The target is ureidoglycolate lyase from Zobellella, or possibly one domain of it. The site is a patch of strands and loops, formed mostly by a stretch near the end of the chain.

Target sequence: MTLTISAQPLTAAAFAPFGDVIESENQHQFYINDGKALRYHDIARVGIAGSEAHVGISLVDVSPWSLPLAVTLMEKHPKGSQAFIPLDDQPFLILVAPCGTTPAPGDIRAFVSNGRQGINYHADTWHHPIVSLQDQQRFIIVDRIGKDDNCDLHHLEPGQLEVVLG

The starting design, a minibinder of 75 residues: GVTPEDLRYPLSLDHLQYLAESYSPDLRERASSLAEYLRLFLERKGYEIEDEELQRAIAARRAGQPPYVISIRRR

The two are predicted to dock like this:
Amino acid sequence: MTLTISAQPLTAAAFAPFGDVIESENQHQFYINDGKALRYHDIARVGIAGSEAHVGISLVDVSPWSLPLAVTLMEKHPKGSQAFIPLDDQPFLILVAPCGTTPAPGDIRAFVSNGRQGINYHADTWHHPIVSLQDQQRFIIVDRIGKDDNCDLHHLEPGQLEVVLG
Amino acid sequence: GVTPEDLRYPLSLDHLQYLAESYSPDLRERASSLAEYLRLFLERKGYEIEDEELQRAIAARRAGQPPYVISIRRR
Repeated sequence: MTLTISAQPLTAAAFAPFGDVIESENQHQFYINDGKALRYHDIARVGIAGSEAHVGISLVDVSPWSLPLAVTLMEKHPKGSQAFIPLDDQPFLILVAPCGTTPAPGDIRAFVSNGRQGINYHADTWHHPIVSLQDQQRFIIVDRIGKDDNCDLHHLEPGQLEVVLG
Repeated sequence: GVTPEDLRYPLSLDHLQYLAESYSPDLRERASSLAEYLRLFLERKGYEIEDEELQRAIAARRAGQPPYVISIRRR
């Protein structure tokens, strides 16, 4: 039996257990540079563990995925946060589950961005790879670079869970 | 029916290699080949794969054939 879930709008309130939503709405903000720039301050915190690790900035180009999305793999990174910041205004799909025990299909939440949002997963948050929907989509990634183990995997059986936009 | 020991999970070879290189690069120093590296990574994560299947997937990718999905099982 296949569980089908619909992606919900990405909001900071709904996403708070999993990470930060990078957006201009409802932020601590102020003008700098004599009024030439409006800064939306301290929206997301990058965290890493391990004295030999560092924060890296990377790019990724994501090819669009087919919907309904068959969910087969979740992953998490216990040693650091991971931000995905789109360089365009396309919506994208985000699947997450709370840290802790491995997720059952019913623990997985799906969100769709509004085209003006990035995300920052908290360390140890279960997530699916970022899902681009219509066209190739480029993201900036900000995450931990280290030599030691930093990934846990969980597979769902094929056909257990699929995601639609609604 | 299907028993727990019969469960197989699809994973693309490219995705597997990305995960290993991104999140367990220390294992690369212990391995003498790509196949050994990827098998060590899977073992660290509690999975295994038939060695011949992994070798076939790597060879197919080197030959420029379409996306390579391997079948892994929980150890």

All structures and binding effects described here are computed predictions, and none has been measured.

At the start, the binder lies along the target from Lys147 to Pro158. Binder Leu7, Tyr9 and Pro10 cover target residues 155 to 158, while binder Leu19 and Tyr47 meet target Leu153 and His155, respectively. Binder residues 23 to 26 and Lys45 face the target loop from Lys147 to Cys151. Each candidate is made from the best design so far, called the working design, and compared with it.

What happens with tryptophan in place of Ser24, in the loop after the binder's first helix?

Result: The candidate is predicted to bind better and becomes the working design. Serine hydrogen-bonds to target Asp149, whereas tryptophan lies against both Asp148 and Asp149. Binder Lys45 also gains a salt bridge to target Asp152, while binder Arg44 leaves Asp149. The broad ring probably offers this loop more through surface contact than serine does through its hydrogen bond.

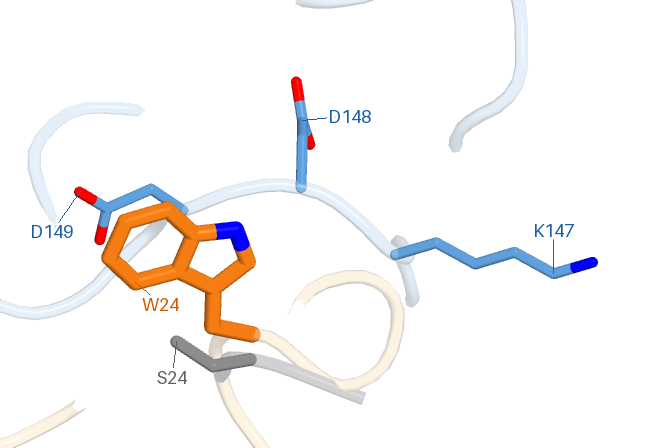
Tryptophan in place of Ser24 near target Lys147, Asp148 and Asp149, with the old side chain gray, the new one orange and target residues blue. Dashes in these pictures mark polar contacts in a single prediction; the text follows the consensus of the predictions, so the two can differ.

How does phenylalanine fare in place of Lys45, on the binder's third helix?

Result: It is predicted to bind far worse, so lysine stays. Lysine forms salt bridges with target Asp149 and Asp152 and a hydrogen bond to the backbone of Cys151. An uncharged ring can supply none of these, which may be why the candidate cannot be placed reliably on the target.

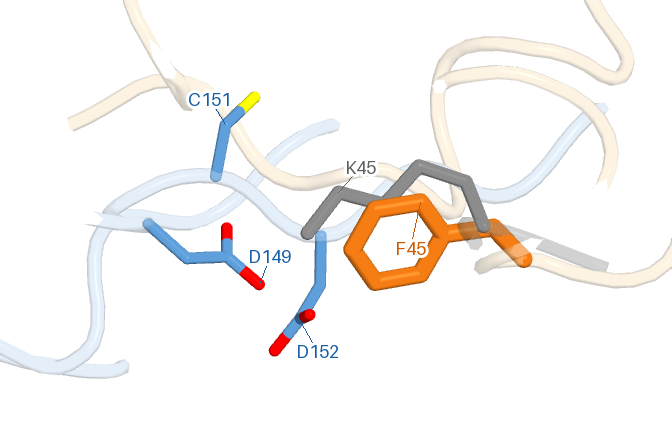
Phenylalanine in place of Lys45, laid onto the earlier design's pose, with target Asp149, Cys151 and Asp152.

What about isoleucine in place of Leu19, on the binder's first helix?

Result: Predicted binding is about the same, and leucine is retained. Both side chains touch target Leu153, and isoleucine also reaches Cys151. Meanwhile, binder His15 gains a hydrogen bond to target Glu75, and binder Lys45 stops packing against Cys151. These shifts may roughly cancel.

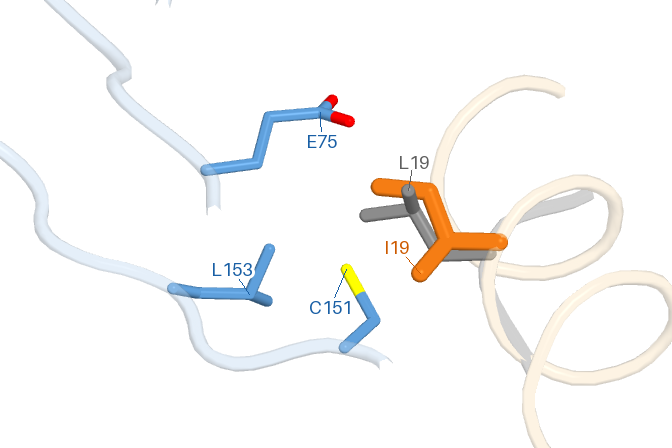
Isoleucine in place of Leu19, with target Glu75, Cys151 and Leu153.

What does asparagine do in place of Tyr23, at the end of that helix?

Result: This candidate is predicted to bind far worse and is set aside. Asparagine preserves the hydrogen bond to target His77, the backbone hydrogen bond with Asn150 and the packing against Asn150 and Cys151. It loses tyrosine's packing against His77 and its hydrogen bond to Gln82, suggesting that the ring's bulk and reach matter.

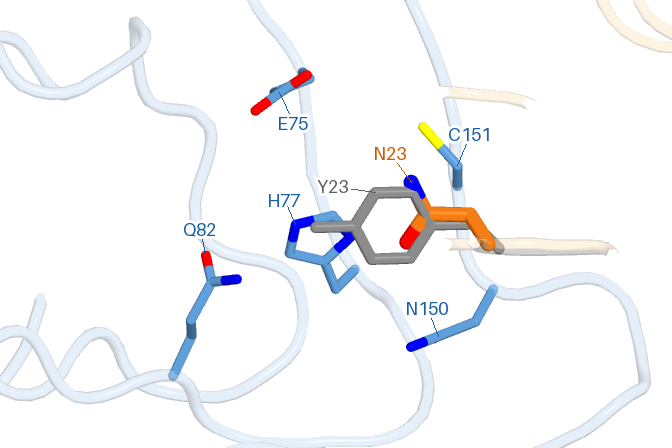
Asparagine in place of Tyr23, with target Glu75, His77, Gln82, Asn150 and Cys151.

How does the binder respond to lysine in place of His15, on its first helix?

Result: It is predicted to bind better, and Lys15 joins Trp24 in the working design. Histidine only grazes target Leu73 and Glu75, but lysine forms a salt bridge with Glu75. A longer side chain with a dependable positive charge seems to suit that acidic neighbor.

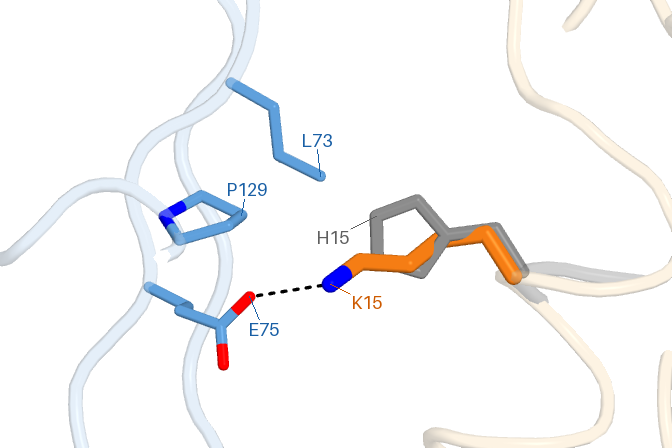
Lysine in place of His15, with target Leu73, Glu75 and Pro129.

What follows from valine in place of the binder's Lys45?

Result: The candidate is predicted to bind far worse, and the replacement is dropped. No trustworthy pose emerges. Valine is hydrophobic, like the part of lysine's chain that can rest on target Cys151 and Leu153, but it is short and uncharged. Losing the salt bridges to Asp149 and Asp152 is again a likely cost.

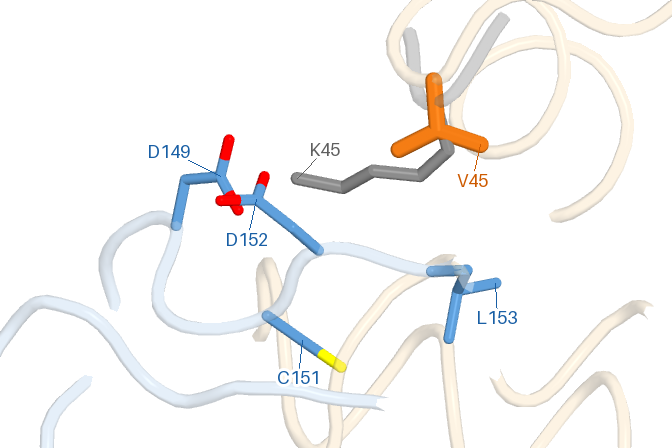
Valine in place of Lys45, laid onto the earlier design's pose, with target Asp149, Cys151, Asp152 and Leu153.

What if the binder's loop carries threonine in place of Trp24?

Result: Predicted binding is far worse, so tryptophan remains. The binder's position becomes uncertain, leaving no new contacts to read. Threonine is small and polar, much like the original serine, and presumably cannot cover target Asp148 and Asp149 as tryptophan does.

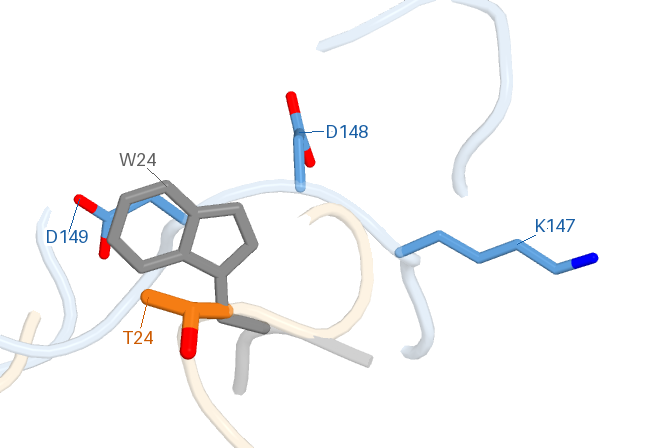
Threonine in place of Trp24, laid onto the earlier design's pose, with target Lys147, Asp148 and Asp149.

How does tyrosine do in place of the same Trp24?

Result: It too is predicted to bind far worse and is not kept. The complex has no dependable arrangement, even though tyrosine is aromatic. The fit against target Asp148 and Asp149 may depend on the particular size and shape of tryptophan's fused rings.

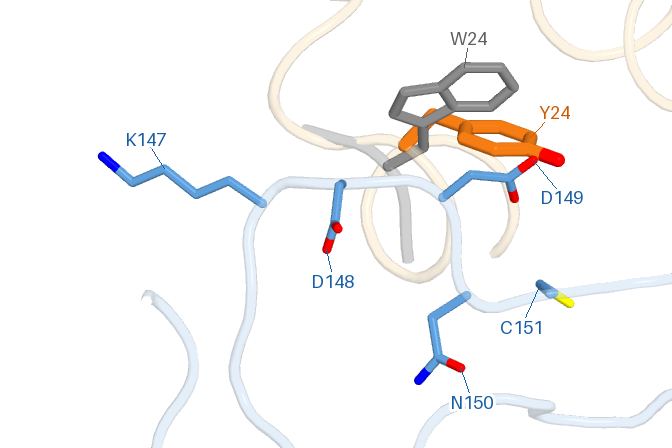
Tyrosine in place of Trp24, laid onto the earlier design's pose, with target Lys147 through Cys151.

What comes of pairing isoleucine in place of Leu7, in a binder loop, with phenylalanine in place of Leu11, on its first strand?

Result: With both, the binder is predicted to bind better, and both enter the working design. Isoleucine rests against target Glu157 just as leucine does. At position 11, leucine only brushes target Leu73 and His155, while phenylalanine packs against them and Leu153. Fuller coverage of this largely hydrophobic patch is a plausible explanation, but neither replacement is tried alone, so the gain belongs to the pair.

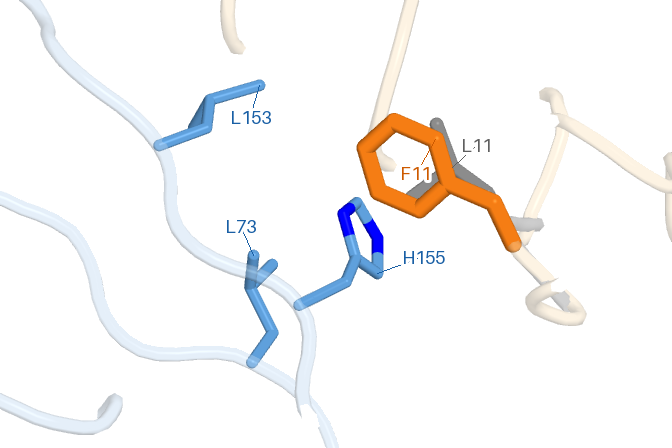
Phenylalanine in place of Leu11, with target Leu73, Leu153 and His155.

What is the effect of aspartate in place of Pro25, where the binder's second helix begins?

Result: The candidate is predicted to bind far worse, and proline stays. Proline's packing against target Lys147 gives way to a hydrogen bond between backbones, with no salt bridge despite the opposite charges. At target His155, binder Tyr47 gains a hydrogen bond and binder Ile72 loses contact. Proline's rigidity may help shape this corner, and a negative charge may be unwelcome near target Asp148 and Asp149.

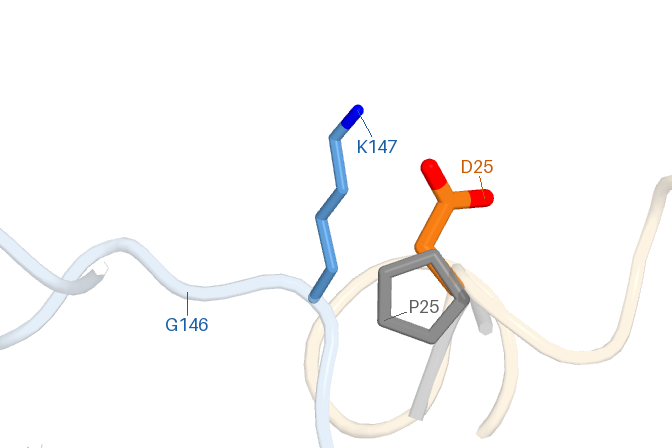
Aspartate in place of Pro25, with target Gly146 and Lys147.

What happens with arginine in place of the binder's Trp24?

Result: This version is predicted to bind far worse and is discarded. Arginine touches target Asp149 and forms a salt bridge with it, but gives up Asp148. Binder Phe11 and Lys15 lose contact with target Leu73, and binder Tyr23 loses its hydrogen bond to Gln82, although binder Tyr47 gains one to His155. Matching the loop's charge apparently cannot make up for tryptophan's fit.

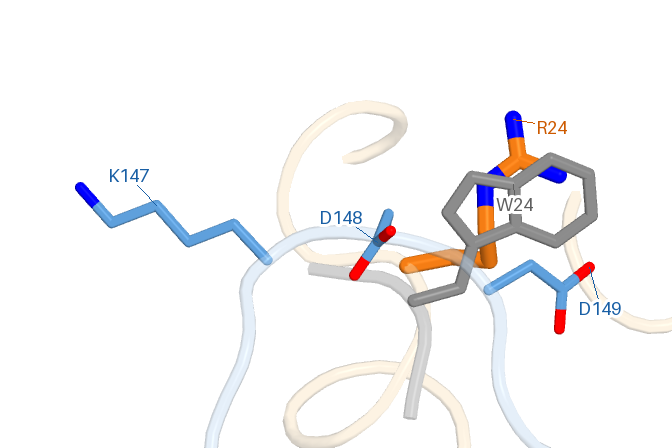
Arginine in place of Trp24, with target Lys147, Asp148 and Asp149.

How does glutamate fare in place of Arg74, in the binder's tail?

Result: The candidate is predicted to bind about as well, and the working design keeps arginine. Arginine hydrogen-bonds to target His154 and the backbone of His155, whereas glutamate makes no lasting contact. Binder Tyr47 picks up target Leu153, and binder Phe11 loses Leu73. The tail's hydrogen bonds seem to add little, perhaps because water competes for them.

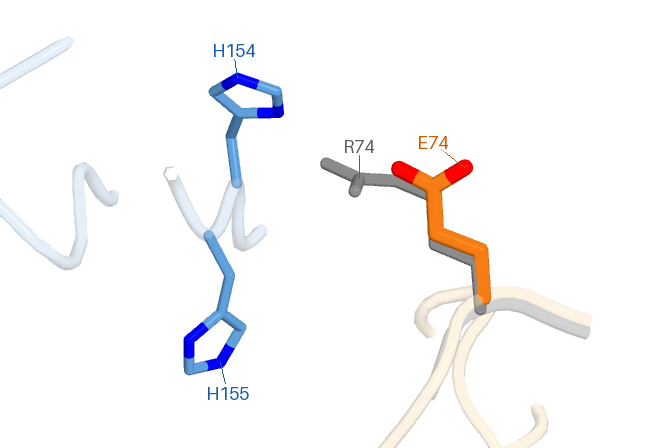
Glutamate in place of Arg74, with target His154 and His155.

What about glutamine in place of the binder's Tyr23?

Result: It is predicted to bind far worse, so tyrosine is kept. Glutamine is longer than asparagine, yet the candidate has no reliable placement. Neither amide appears able to stand in for a ring that lies against target His77, Asn150 and Cys151 while offering a hydrogen bond to Gln82.

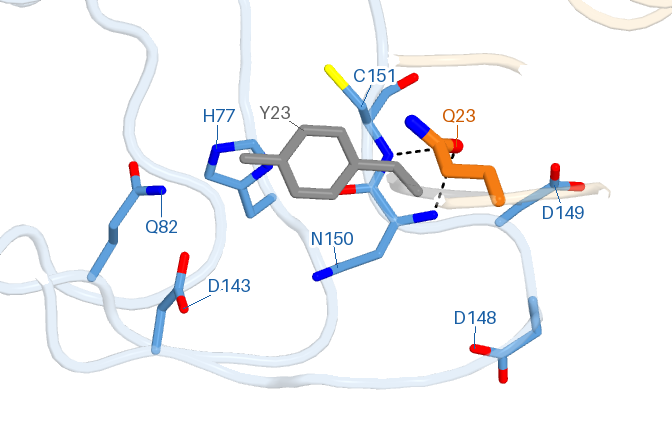
Glutamine in place of Tyr23, with target residues including His77, Gln82, Asn150 and Cys151.

What does phenylalanine do in place of the binder's Lys15?

Result: Predicted binding becomes far worse, and lysine stays. In the working design, lysine leans on target Leu73 and pairs with Glu75. Phenylalanine could in principle suit the leucine, but cannot form the salt bridge. That is the likely loss, though the pose is too uncertain to show it.

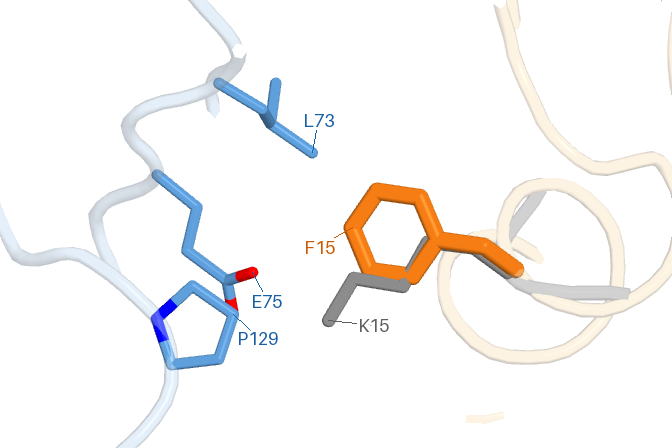
Phenylalanine in place of Lys15, laid onto the earlier design's pose, with target Leu73, Glu75 and Pro129.

What follows from lysine in place of Arg8, in the loop before the binder's first strand?

Result: Predicted binding is essentially unchanged, and the replacement is not carried forward. Neither side chain stays in contact with the target, and both are positive, so the interface probably registers little difference.

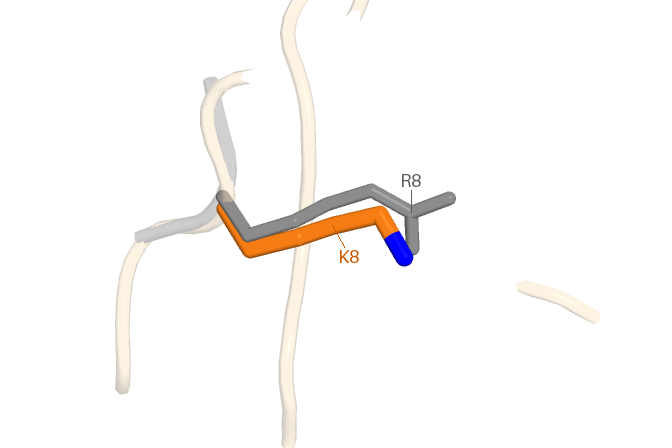
Lysine in place of Arg8, with no target residue close enough to be drawn.

How does the binder do with isoleucine in place of Trp24 together with methionine in place of Lys45?

Result: It is predicted to bind far worse, and neither replacement is adopted. No convincing pose is found. Isoleucine lacks the broad face that covers target Asp148 and Asp149, and methionine approaches lysine's length without the charge that pairs with Asp149 and Asp152. Either or both could be responsible.

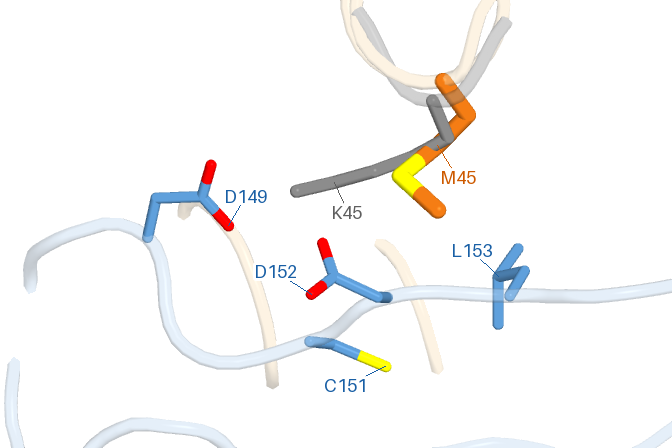
Methionine in place of Lys45, laid onto the earlier design's pose, with target Asp149, Cys151, Asp152 and Leu153.

What if the binder has glycine in place of Trp24?

Result: The candidate is predicted to bind far worse, leaving the working design as it is. Glycine only skims target Lys147, and tryptophan's packing against Asp148 and Asp149 is gone. Binder Arg44 gains a salt bridge to Asp149, but binder Phe11 loses target Leu153 and binder Lys15 loses Leu73. Removing the ring, and perhaps loosening the loop, seems to disturb the wider interface.

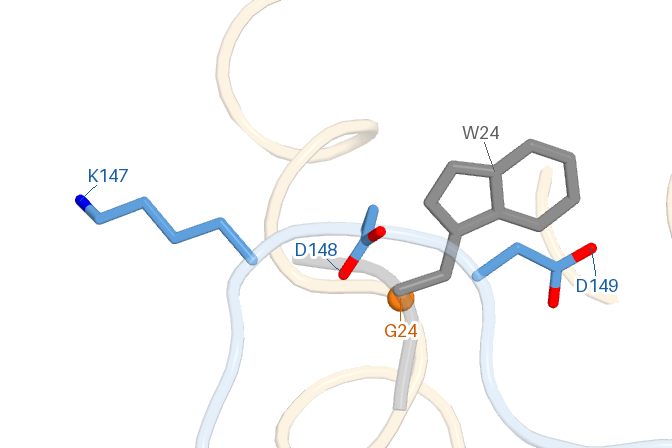
Glycine in place of Trp24, with target Lys147, Asp148 and Asp149.

What comes of glutamine in place of Tyr23 combined with glutamate in place of Asp26, on the binder's second helix?

Result: This combination is predicted to bind far worse, and both replacements are dropped. Asp26 touches target Lys147 and shares a backbone hydrogen bond with it, but the candidate's pose is too doubtful to tell whether glutamate does the same. Glutamine at position 23 already causes a large predicted loss alone, so the effect of glutamate remains unknown.

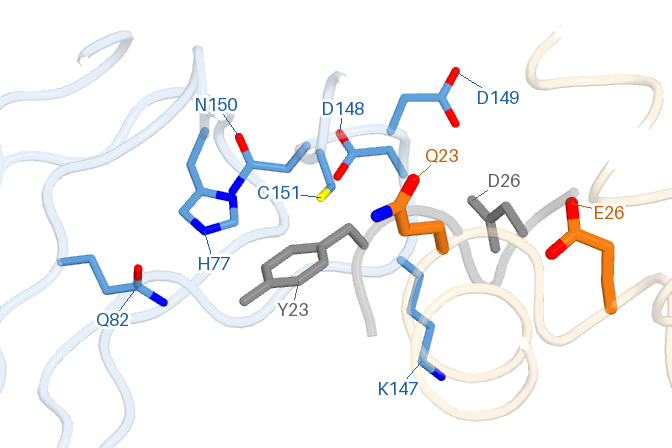
Glutamine in place of Tyr23 and glutamate in place of Asp26, with target His77, Gln82 and Lys147 through Cys151.

The best design overall carries isoleucine in place of Leu7, phenylalanine in place of Leu11, lysine in place of His15 and tryptophan in place of Ser24. It is predicted to bind far better than the starting design, and its interface is modelled with confidence.

Final sequence: GVTPEDIRYPFSLDKLQYLAESYWPDLRERASSLAEYLRLFLERKGYEIEDEELQRAIAARRAGQPPYVISIRRR

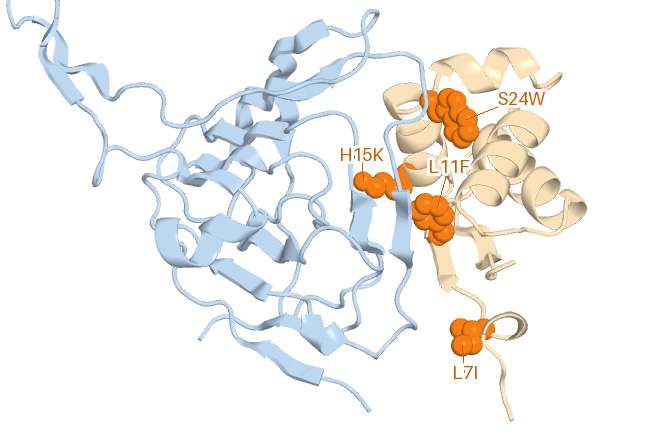
The whole final complex, with the target pale blue, the binder pale orange and the side chains that differ from the start as orange spheres.

For this target, the predictions favor lysines placed against particular acidic residues: binder Lys45 at target Asp149 and Asp152, and binder Lys15 at target Glu75. They also favor a run of rings along the target loop, with binder Tyr23 lying on His77, Asn150 and Cys151 and reaching Gln82, Trp24 covering Asp148 and Asp149, and Pro25 resting on Lys147. Binder Phe11 over target Leu73, Leu153 and His155 is favored as well, with the caution that its evidence is shared with Ile7.

The predictions leave room for a similar side chain at binder positions 8 and 19, and even for a charge reversal at 74. Binder Tyr9, Pro10, Tyr47 and Ile72 line the target from His155 to Pro158, but their preferences are untested. What the predictions argue against is a hydrophobic residue at 15 or 45, an amide at 23, aspartate at 25, and giving up tryptophan at 24, even for tyrosine's ring or arginine's complementary charge.